# Side-chain swaps in a nanobody against an ABM domain

The nanobody covered a patch of β-strands and an adjoining loop on an ABM domain-containing protein from Alphaproteobacteria. This surface combined aromatic and aliphatic side chains with several acidic ones. Structures and outcomes alike were computed, so every effect on binding described here is a prediction.

Target sequence: MIVRTWMAYAKPDNARAYRDHLTAHVIPKLQKLHGFEGLELCSAQRGDLVELLVISRWESMDAVKAFAGPKPERAVVEPGAQAVLEEFDDVVFHYEVALDAPGA

Starting nanobody: QVQLVETGGGLVQTGGSLRLSCKASGRTSSIKGMGWFRQAPGKERDFVAKIRFILNSTTYADSVKGRFTISRDNASNMVYLLMNNLKPEDTAVYYCAAAISLRSIGEIPSTYDYWGQGTQVTVSS

Computed backbone of the complex, before any changes:
Amino acid sequence: MIVRTWMAYAKPDNARAYRDHLTAHVIPKLQKLHGFEGLELCSAQRGDLVELLVISRWESMDAVKAFAGPKPERAVVEPGAQAVLEEFDDVVFHYEVALDAPGA
Amino acid sequence: QVQLVETGGGLVQTGGSLRLSCKASGRTSSIKGMGWFRQAPGKERDFVAKIRFILNSTTYADSVKGRFTISRDNASNMVYLLMNNLKPEDTAVYYCAAAISLRSIGEIPSTYDYWGQGTQVTVSS
């Protein structure tokens, strides 16, 4: 299992707009892809901006490449997302899950 | 392709001040933040200060907080470290580093993408 992480910043009012964009446009497309295992959107207030962390889970790097193309470390950022973000990373980080301990 | 060059190091007495400069050149528009690190002989490269460009937000190691100031000239590709009230334990080679990812602007040296050659700061008693 591969965890794919991406970071961005938005003004507080636009953090909701970003969540709405993910819900309406990005997540439905991801749910149709083979090997997509889920997505979490995390947020934290950082001064006048909201730091956003998108964590997606994938069966394999092949599944990631089917979504992101042959250079999977490049971020896939739709124009609608760009319109509401103050800044976002052009690159993403991938992690292989080394331990997955369930809760009680 | 980013190049970083530190200047402003030297010999100073305890209680003195120095200002280090870091000039970035090349594809500098990709830089998301910068940091200062230092390495004393026989020690690992330690975090000193960082600045995240999007928020102009700064973070300092506890050992330098209140004495050192990191700043950025928005009109230039320059980042500074103003070091006041210097102590012998501040003696080290000081390095600037640049990150092209928001995730990389941290306190761990290995997360930074580009490094300068370093400048020696020596604080005599």

Numbering runs sequentially along each chain and follows no antibody scheme. At the start, the binder's CDR3 residues S101, L102 and R103 lay across target T5, M7, Y9, E87 to D89, F93 and Y95. In CDR2, I54 and L55 covered the area around target Y9 and L49, while K32 in CDR1 formed a salt bridge with target E87. All swaps were in the binder, each trial built on and compared with the running best.

## Trial 1: R52Y + L55I

Written as swaps, these were R52->Y + L55->I, and they left the modelled interaction about as strong as before. Y52 packed against and hydrogen-bonded to target Y9, which the arginine had only grazed. I55 kept Y9 but lost target R46 and L49, so gain and loss may have cancelled. The starting design remained the running best.

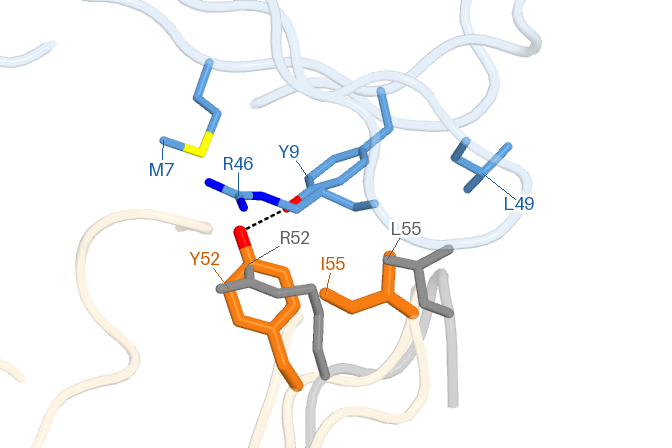
R52->Y + L55->I beside target Y9, R46 and L49, with old side chains gray, new ones orange and target residues blue. These views use one predicted model apiece and draw its polar contacts as dashes; the discussion ignores those that don't recur across predictions.

## Trial 2: K32->L + R103->K

This pair was predicted to bind far worse and was dropped. No reliable pose emerged. Leucine could not replace K32's salt bridge to target E87, and lysine lacked the branched guanidinium with which R103 had hydrogen-bonded to target T5 and Y95.

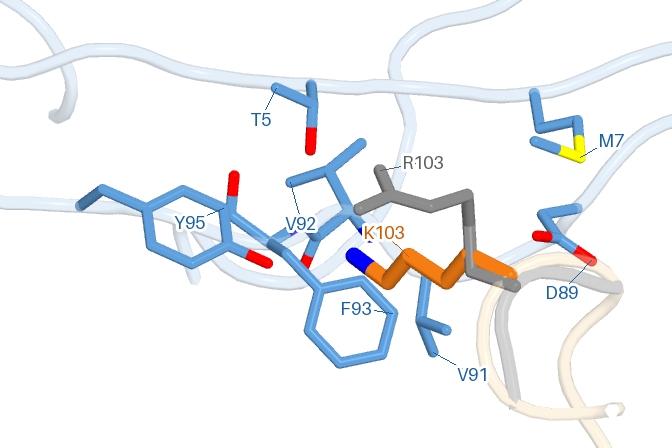
R103->K laid onto the earlier design's pose, near target T5, M7, F93 and Y95.

## Trial 3: I54->F + R103->L

The modelled interaction weakened, and neither swap was kept. I54 had fitted among target Y9, L49, E86 and E87, where a ring might have been too bulky, and leucine at 103 offered no side-chain hydrogen bonds. With the pose uncertain, both explanations stayed tentative.

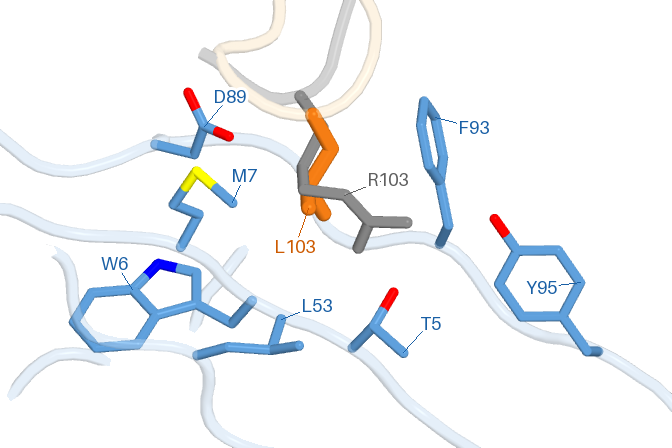
R103->L near target T5, M7, F93 and Y95.

## Trial 4: L55->D + R103->Y

Predicted binding fell sharply, and the variant was discarded. It could not be placed with confidence. Aspartate put a charge where L55 had packed against target Y9, R46 and L49, while a rigid tyrosine may have been unable to reproduce R103's hydrogen bonds.

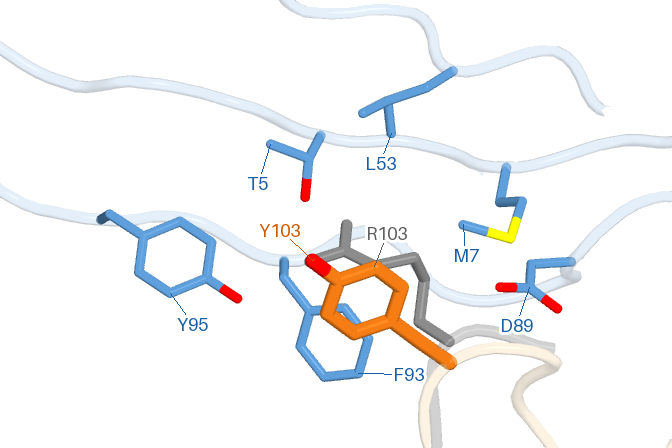
R103->Y near target T5, M7, F93 and Y95.

## Trial 5: I54->R + S101->Y

These swaps were predicted to bind worse and were not kept. Arginine at 54 might have suited target E86 and E87, but no dependable pose supported that. Tyrosine may also have crowded the spot where the small S101 had met target D89 and F93.

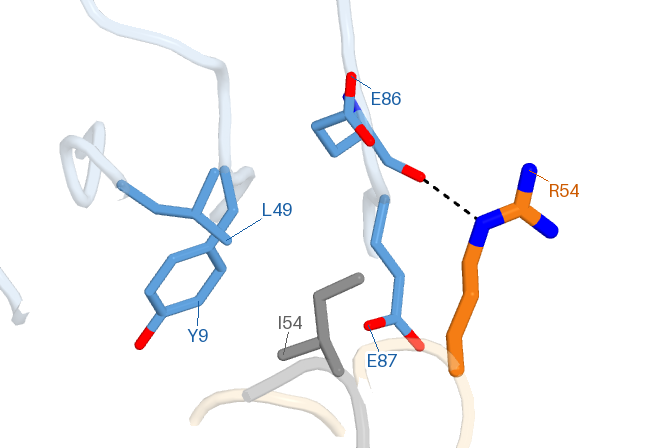
I54->R near target Y9, L49, E86 and E87.

## Trial 6: I54->Y + L55->E

The modelled interaction was weaker, so the running best stood. The binder's placement was unresolved. Both aliphatic residues covering target Y9 and L49 had become more polar, probably a poor trade even with target R46 available to the glutamate.

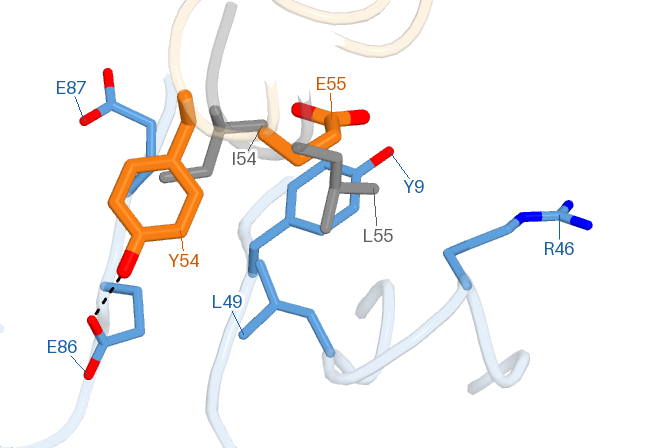
I54->Y + L55->E near target Y9, R46, L49 and E87.

## Trial 7: L55->M + L102->K

This variant was predicted to bind much worse and was set aside, with no trustworthy pose. L102 had nestled among target M7, Y9, E87, F88 and D89. Burying a charge there was plausibly costly despite the nearby acids, although M55 could have contributed.

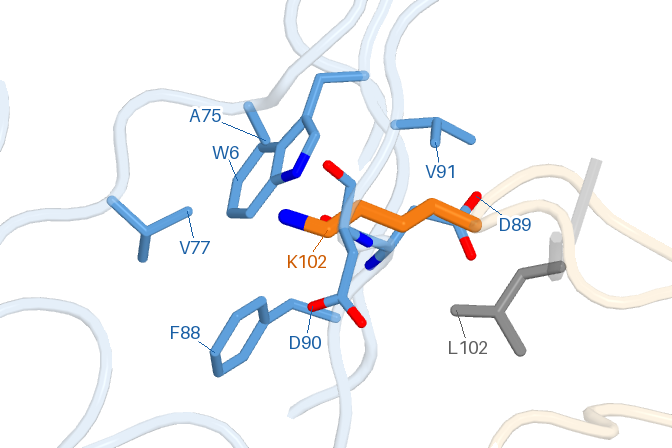
L102->K laid onto the earlier design's pose, with target F88, D89, D90 and V91.

## Trial 8: L102->F + I105->V

The modelled interaction grew stronger, and this became the running best. F102 kept the leucine's packing partners and its backbone hydrogen bond to target D89, so the larger ring may have filled the site more fully. Binder R103 exchanged its hydrogen bond to target Y95 for one to the backbone of T5. CDR3 position 105 made no steady target contact before or after, though an indirect effect remained possible.

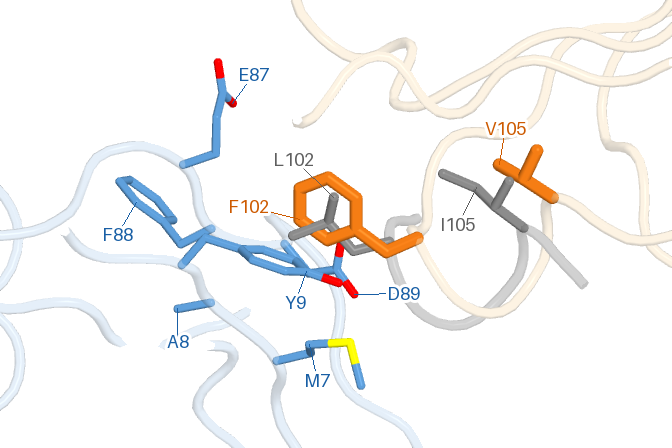
L102->F + I105->V with target M7, Y9, E87, F88 and D89.

## Trial 9: S101->K + R103->A

Predicted binding was far worse, and both swaps were dropped. No credible pose was found. Alanine removed the side chain that had bonded to target T5 and packed against M7 and F93. Lysine at 101 evidently did not compensate, despite the nearby target D89.

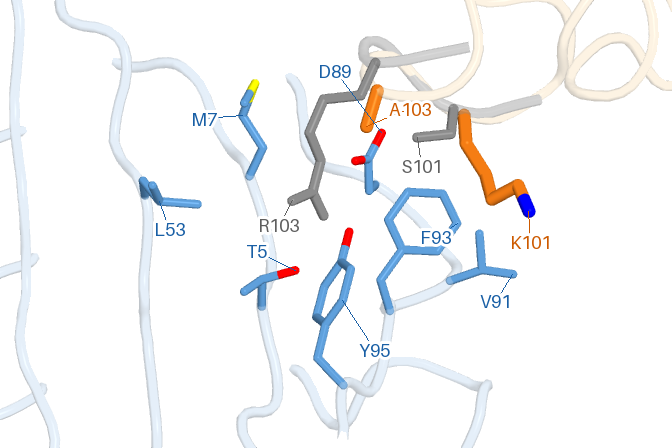
S101->K + R103->A near target T5, M7, D89 and F93.

## Trial 10: L55->F + R103->K

The modelled interaction became much weaker, leaving the running best unchanged. F55 retained target R46 and L49. K103 touched target F93 and hydrogen-bonded to Y95 but lost T5 and M7, suggesting that charge alone could not replace arginine. Binder F102 also lost its packing against target D89, and binder R27 came close to the like-charged target R74.

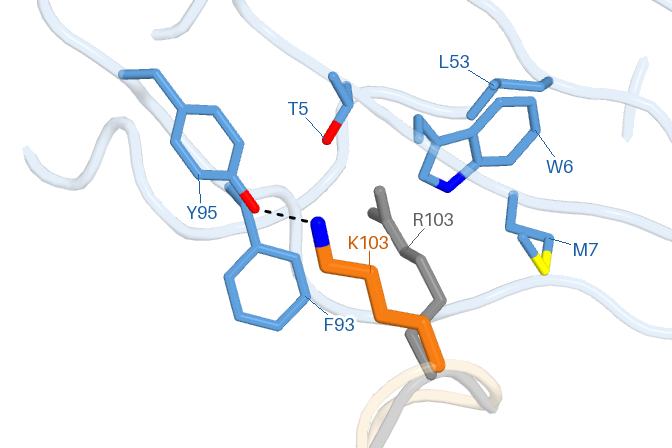
R103->K among target T5, M7, F93 and Y95.

## Trial 11: L55->W + S104->Y

The pair was predicted to bind worse and was not kept. W55 added target Y9 to R46 and L49, Y104 packed against target F93, which serine had only brushed, and binder I100 gained target V91. However, F102 lost its packing against target D89, R103 lost its bond to the T5 backbone, and binder R27 approached target R74. The added bulk may have displaced more useful contacts.

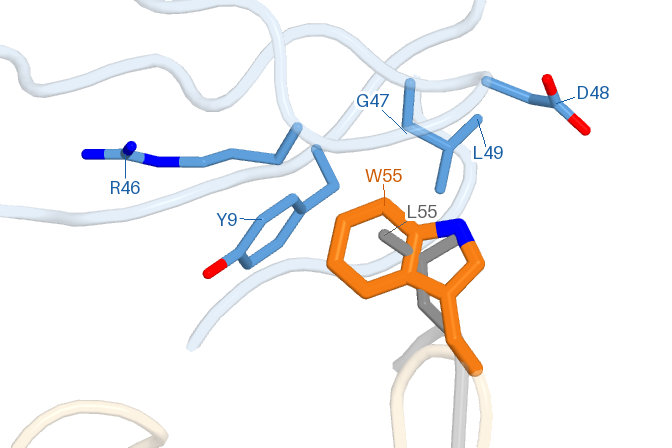
L55->W beside target Y9, R46 and L49.

## Trial 12: R52->G + S101->A

These swaps strengthened the modelled interaction and were carried forward. In the running best, R52 had a hydrogen bond to target Y9 and a salt bridge to target E51, and glycine gave up both. A101 kept target F93 but lost serine's hydrogen bond to D89. Binder R103 regained target Y95 while losing M7 and the T5 backbone. The contacts did not explain the gain, though exposed polar bonds often add little because water competes for them.

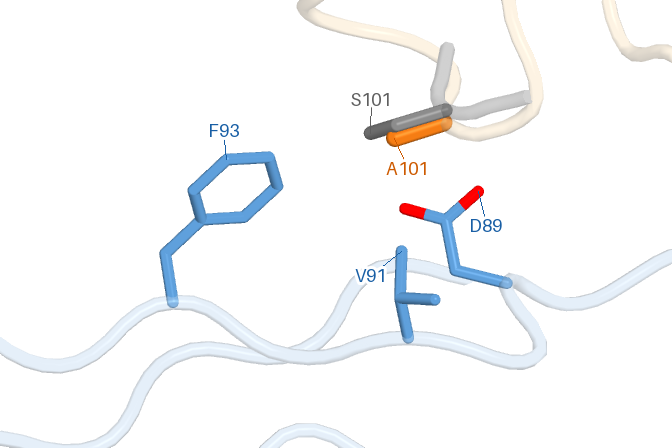
S101->A near target D89, V91 and F93.

## Trial 13: I100->Y + R103->W

Predicted binding dropped steeply, and the pair was discarded without a settled pose. I100 in CDR3 had only skimmed target D89 and V91. The likelier cause was tryptophan at 103, which was uncharged and poorly shaped to bridge target T5 and Y95 as arginine had.

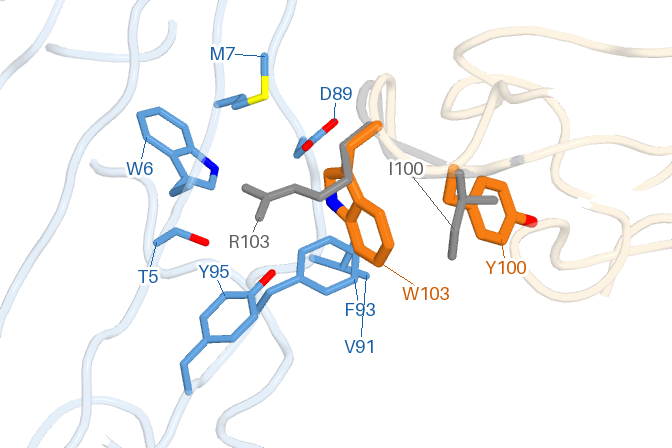
I100->Y + R103->W laid onto the earlier design's pose, near target T5, D89, V91 and Y95.

## Trial 14: M34->V + G52->M

This variant was predicted to bind better and became the running best. M52 packed against target Y9, where glycine had made no steady contact, and binder L55 regained Y9 too. A flexible, nonpolar side chain plausibly suited that ring. CDR1 position 34 made no steady target contact as either residue, so its share was unknown.

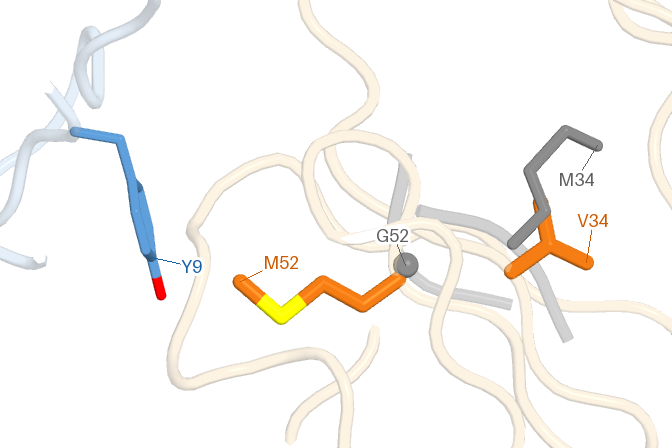
M34->V + G52->M with target Y9.

## Trial 15: S30->T + L55->M

The modelled interaction got weaker, and neither swap was retained. CDR1 position 30 only grazed target D90 in both forms. M55 touched target R46 and L49 instead of Y9 and R46, and binder M52 also left Y9. Uncovering that ring was a plausible cause.

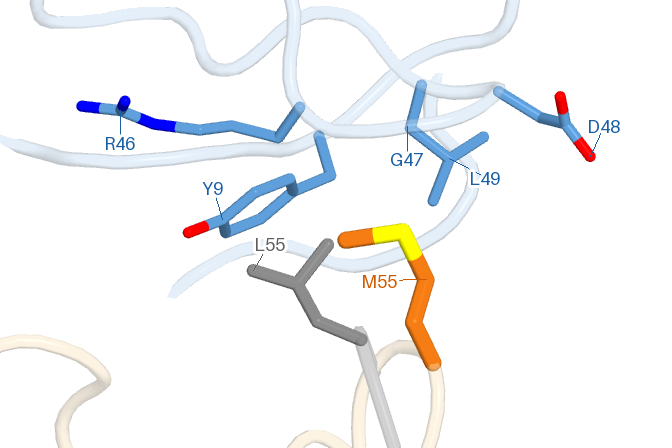
L55->M near target Y9, R46 and L49.

## Trial 16: I54->F + R103->L

On the current running best, this previously tried pair was predicted to bind far worse and was dropped. The pose was again uncertain. The swaps put at risk both I54's fit against target Y9, L49 and E87 and R103's bonds to target T5 and Y95.

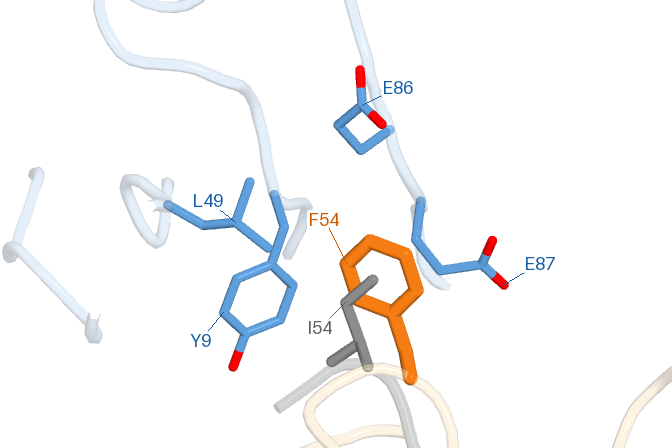
I54->F near target Y9, L49, E86 and E87.

## Trial 17: L55->D + R103->L

A much weaker modelled interaction ruled this pair out. D55 made no steady contact, not even with target R46, and binder M52 lost target Y9. L103 touched target M7 but gave up T5, Y95 and F93, while binder R27 neared target R74. Both ends of the interface appeared to loosen.

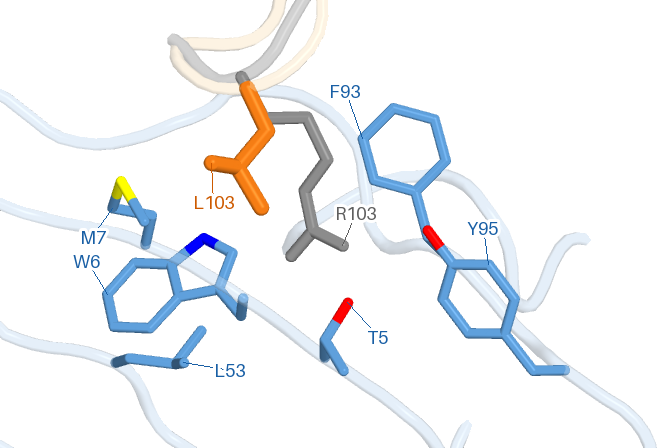
R103->L among target T5, M7, F93 and Y95.

## Trial 18: R27->N + F102->Y

The variant was predicted to bind far worse and was not kept. N27 in CDR1 lost arginine's faint contact with target D90. Y102 kept the backbone bond to target D89 and hydrogen-bonded to E87, but stopped packing against M7, F88 and D89. Binder M52 and L55 both lost target Y9, although L55 gained L49. The hydroxyl may have drawn the ring out of its seat.

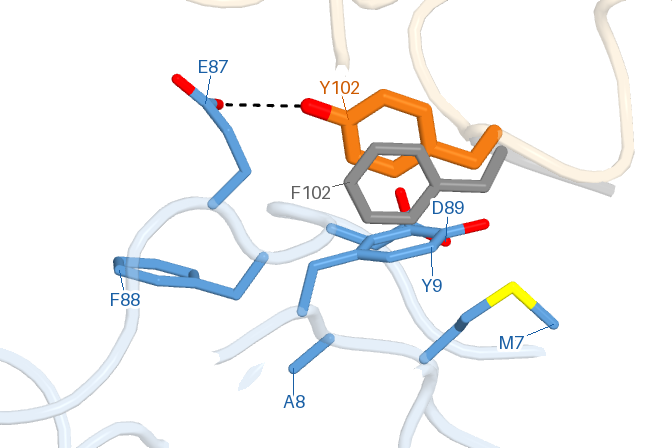
F102->Y among target M7, Y9, E87, F88 and D89.

## Trial 19: A101->T + F102->L

The modelled interaction weakened, and the running best stood. T101 packed against target D89 and V91 instead of F93. L102 kept phenylalanine's partners and added target A8, while binder K32 and I54 gained packing against target E87 and E86, respectively. The extra contacts did not account for the decline, which might have reflected a smaller side chain at 102 or the loss of F93.

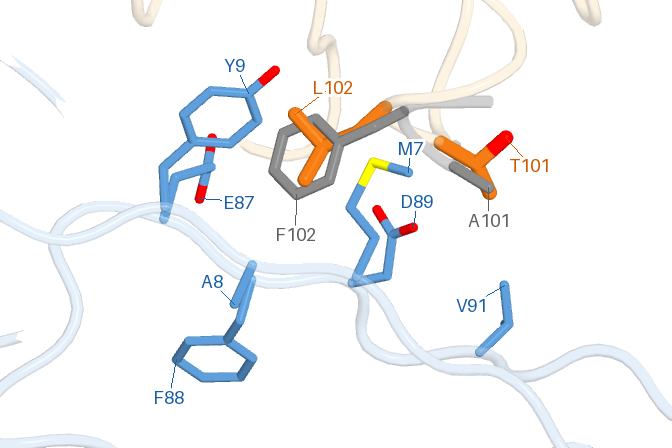
A101->T + F102->L with target M7, Y9, F88, D89 and V91.

## The resulting design and what the target wants

The overall best came from trial 14 and differed from the start by M34->V + R52->M + S101->A + L102->F + I105->V. It was predicted to bind far better than the starting nanobody, with a confidently modelled interface.

Final nanobody: QVQLVETGGGLVQTGGSLRLSCKASGRTSSIKGVGWFRQAPGKERDFVAKIMFILNSTTYADSVKGRFTISRDNASNMVYLLMNNLKPEDTAVYYCAAAIAFRSVGEIPSTYDYWGQGTQVTVSS

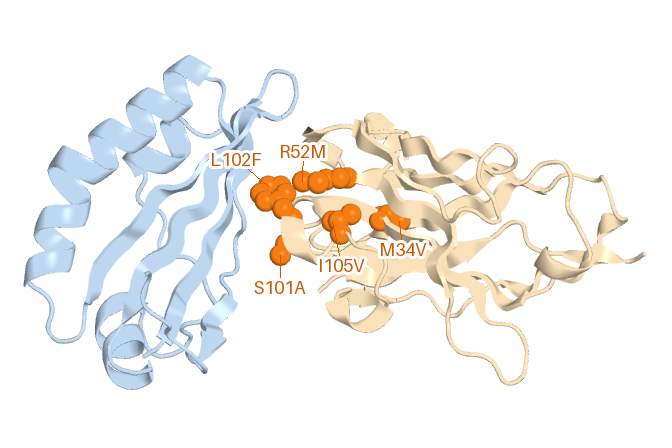
The whole final complex, with the target pale blue, the binder pale orange and side chains that differ from the start as orange spheres.

Because swaps came in pairs, single-position preferences remained inferences. The predictions favored a CDR3 core with phenylalanine at 102, packed against target M7, Y9 and E87 to D89 and bonded through its backbone to D89. Beside it they favored a small alanine at 101 against target F93, and arginine at 103 bridging target T5 and Y95. Every variant that replaced this arginine was predicted to bind worse.

Around target Y9, the predictions favored nonpolar side chains of moderate size in CDR2: M52, I54 and L55. Binder K32 supplied a salt bridge to target E87 and a hydrogen bond to the F88 backbone. The predictions argued against lysine or tyrosine at 102, larger residues at 101, acids at 55, and aromatic rings at 54 or 55, even where a swap added contacts.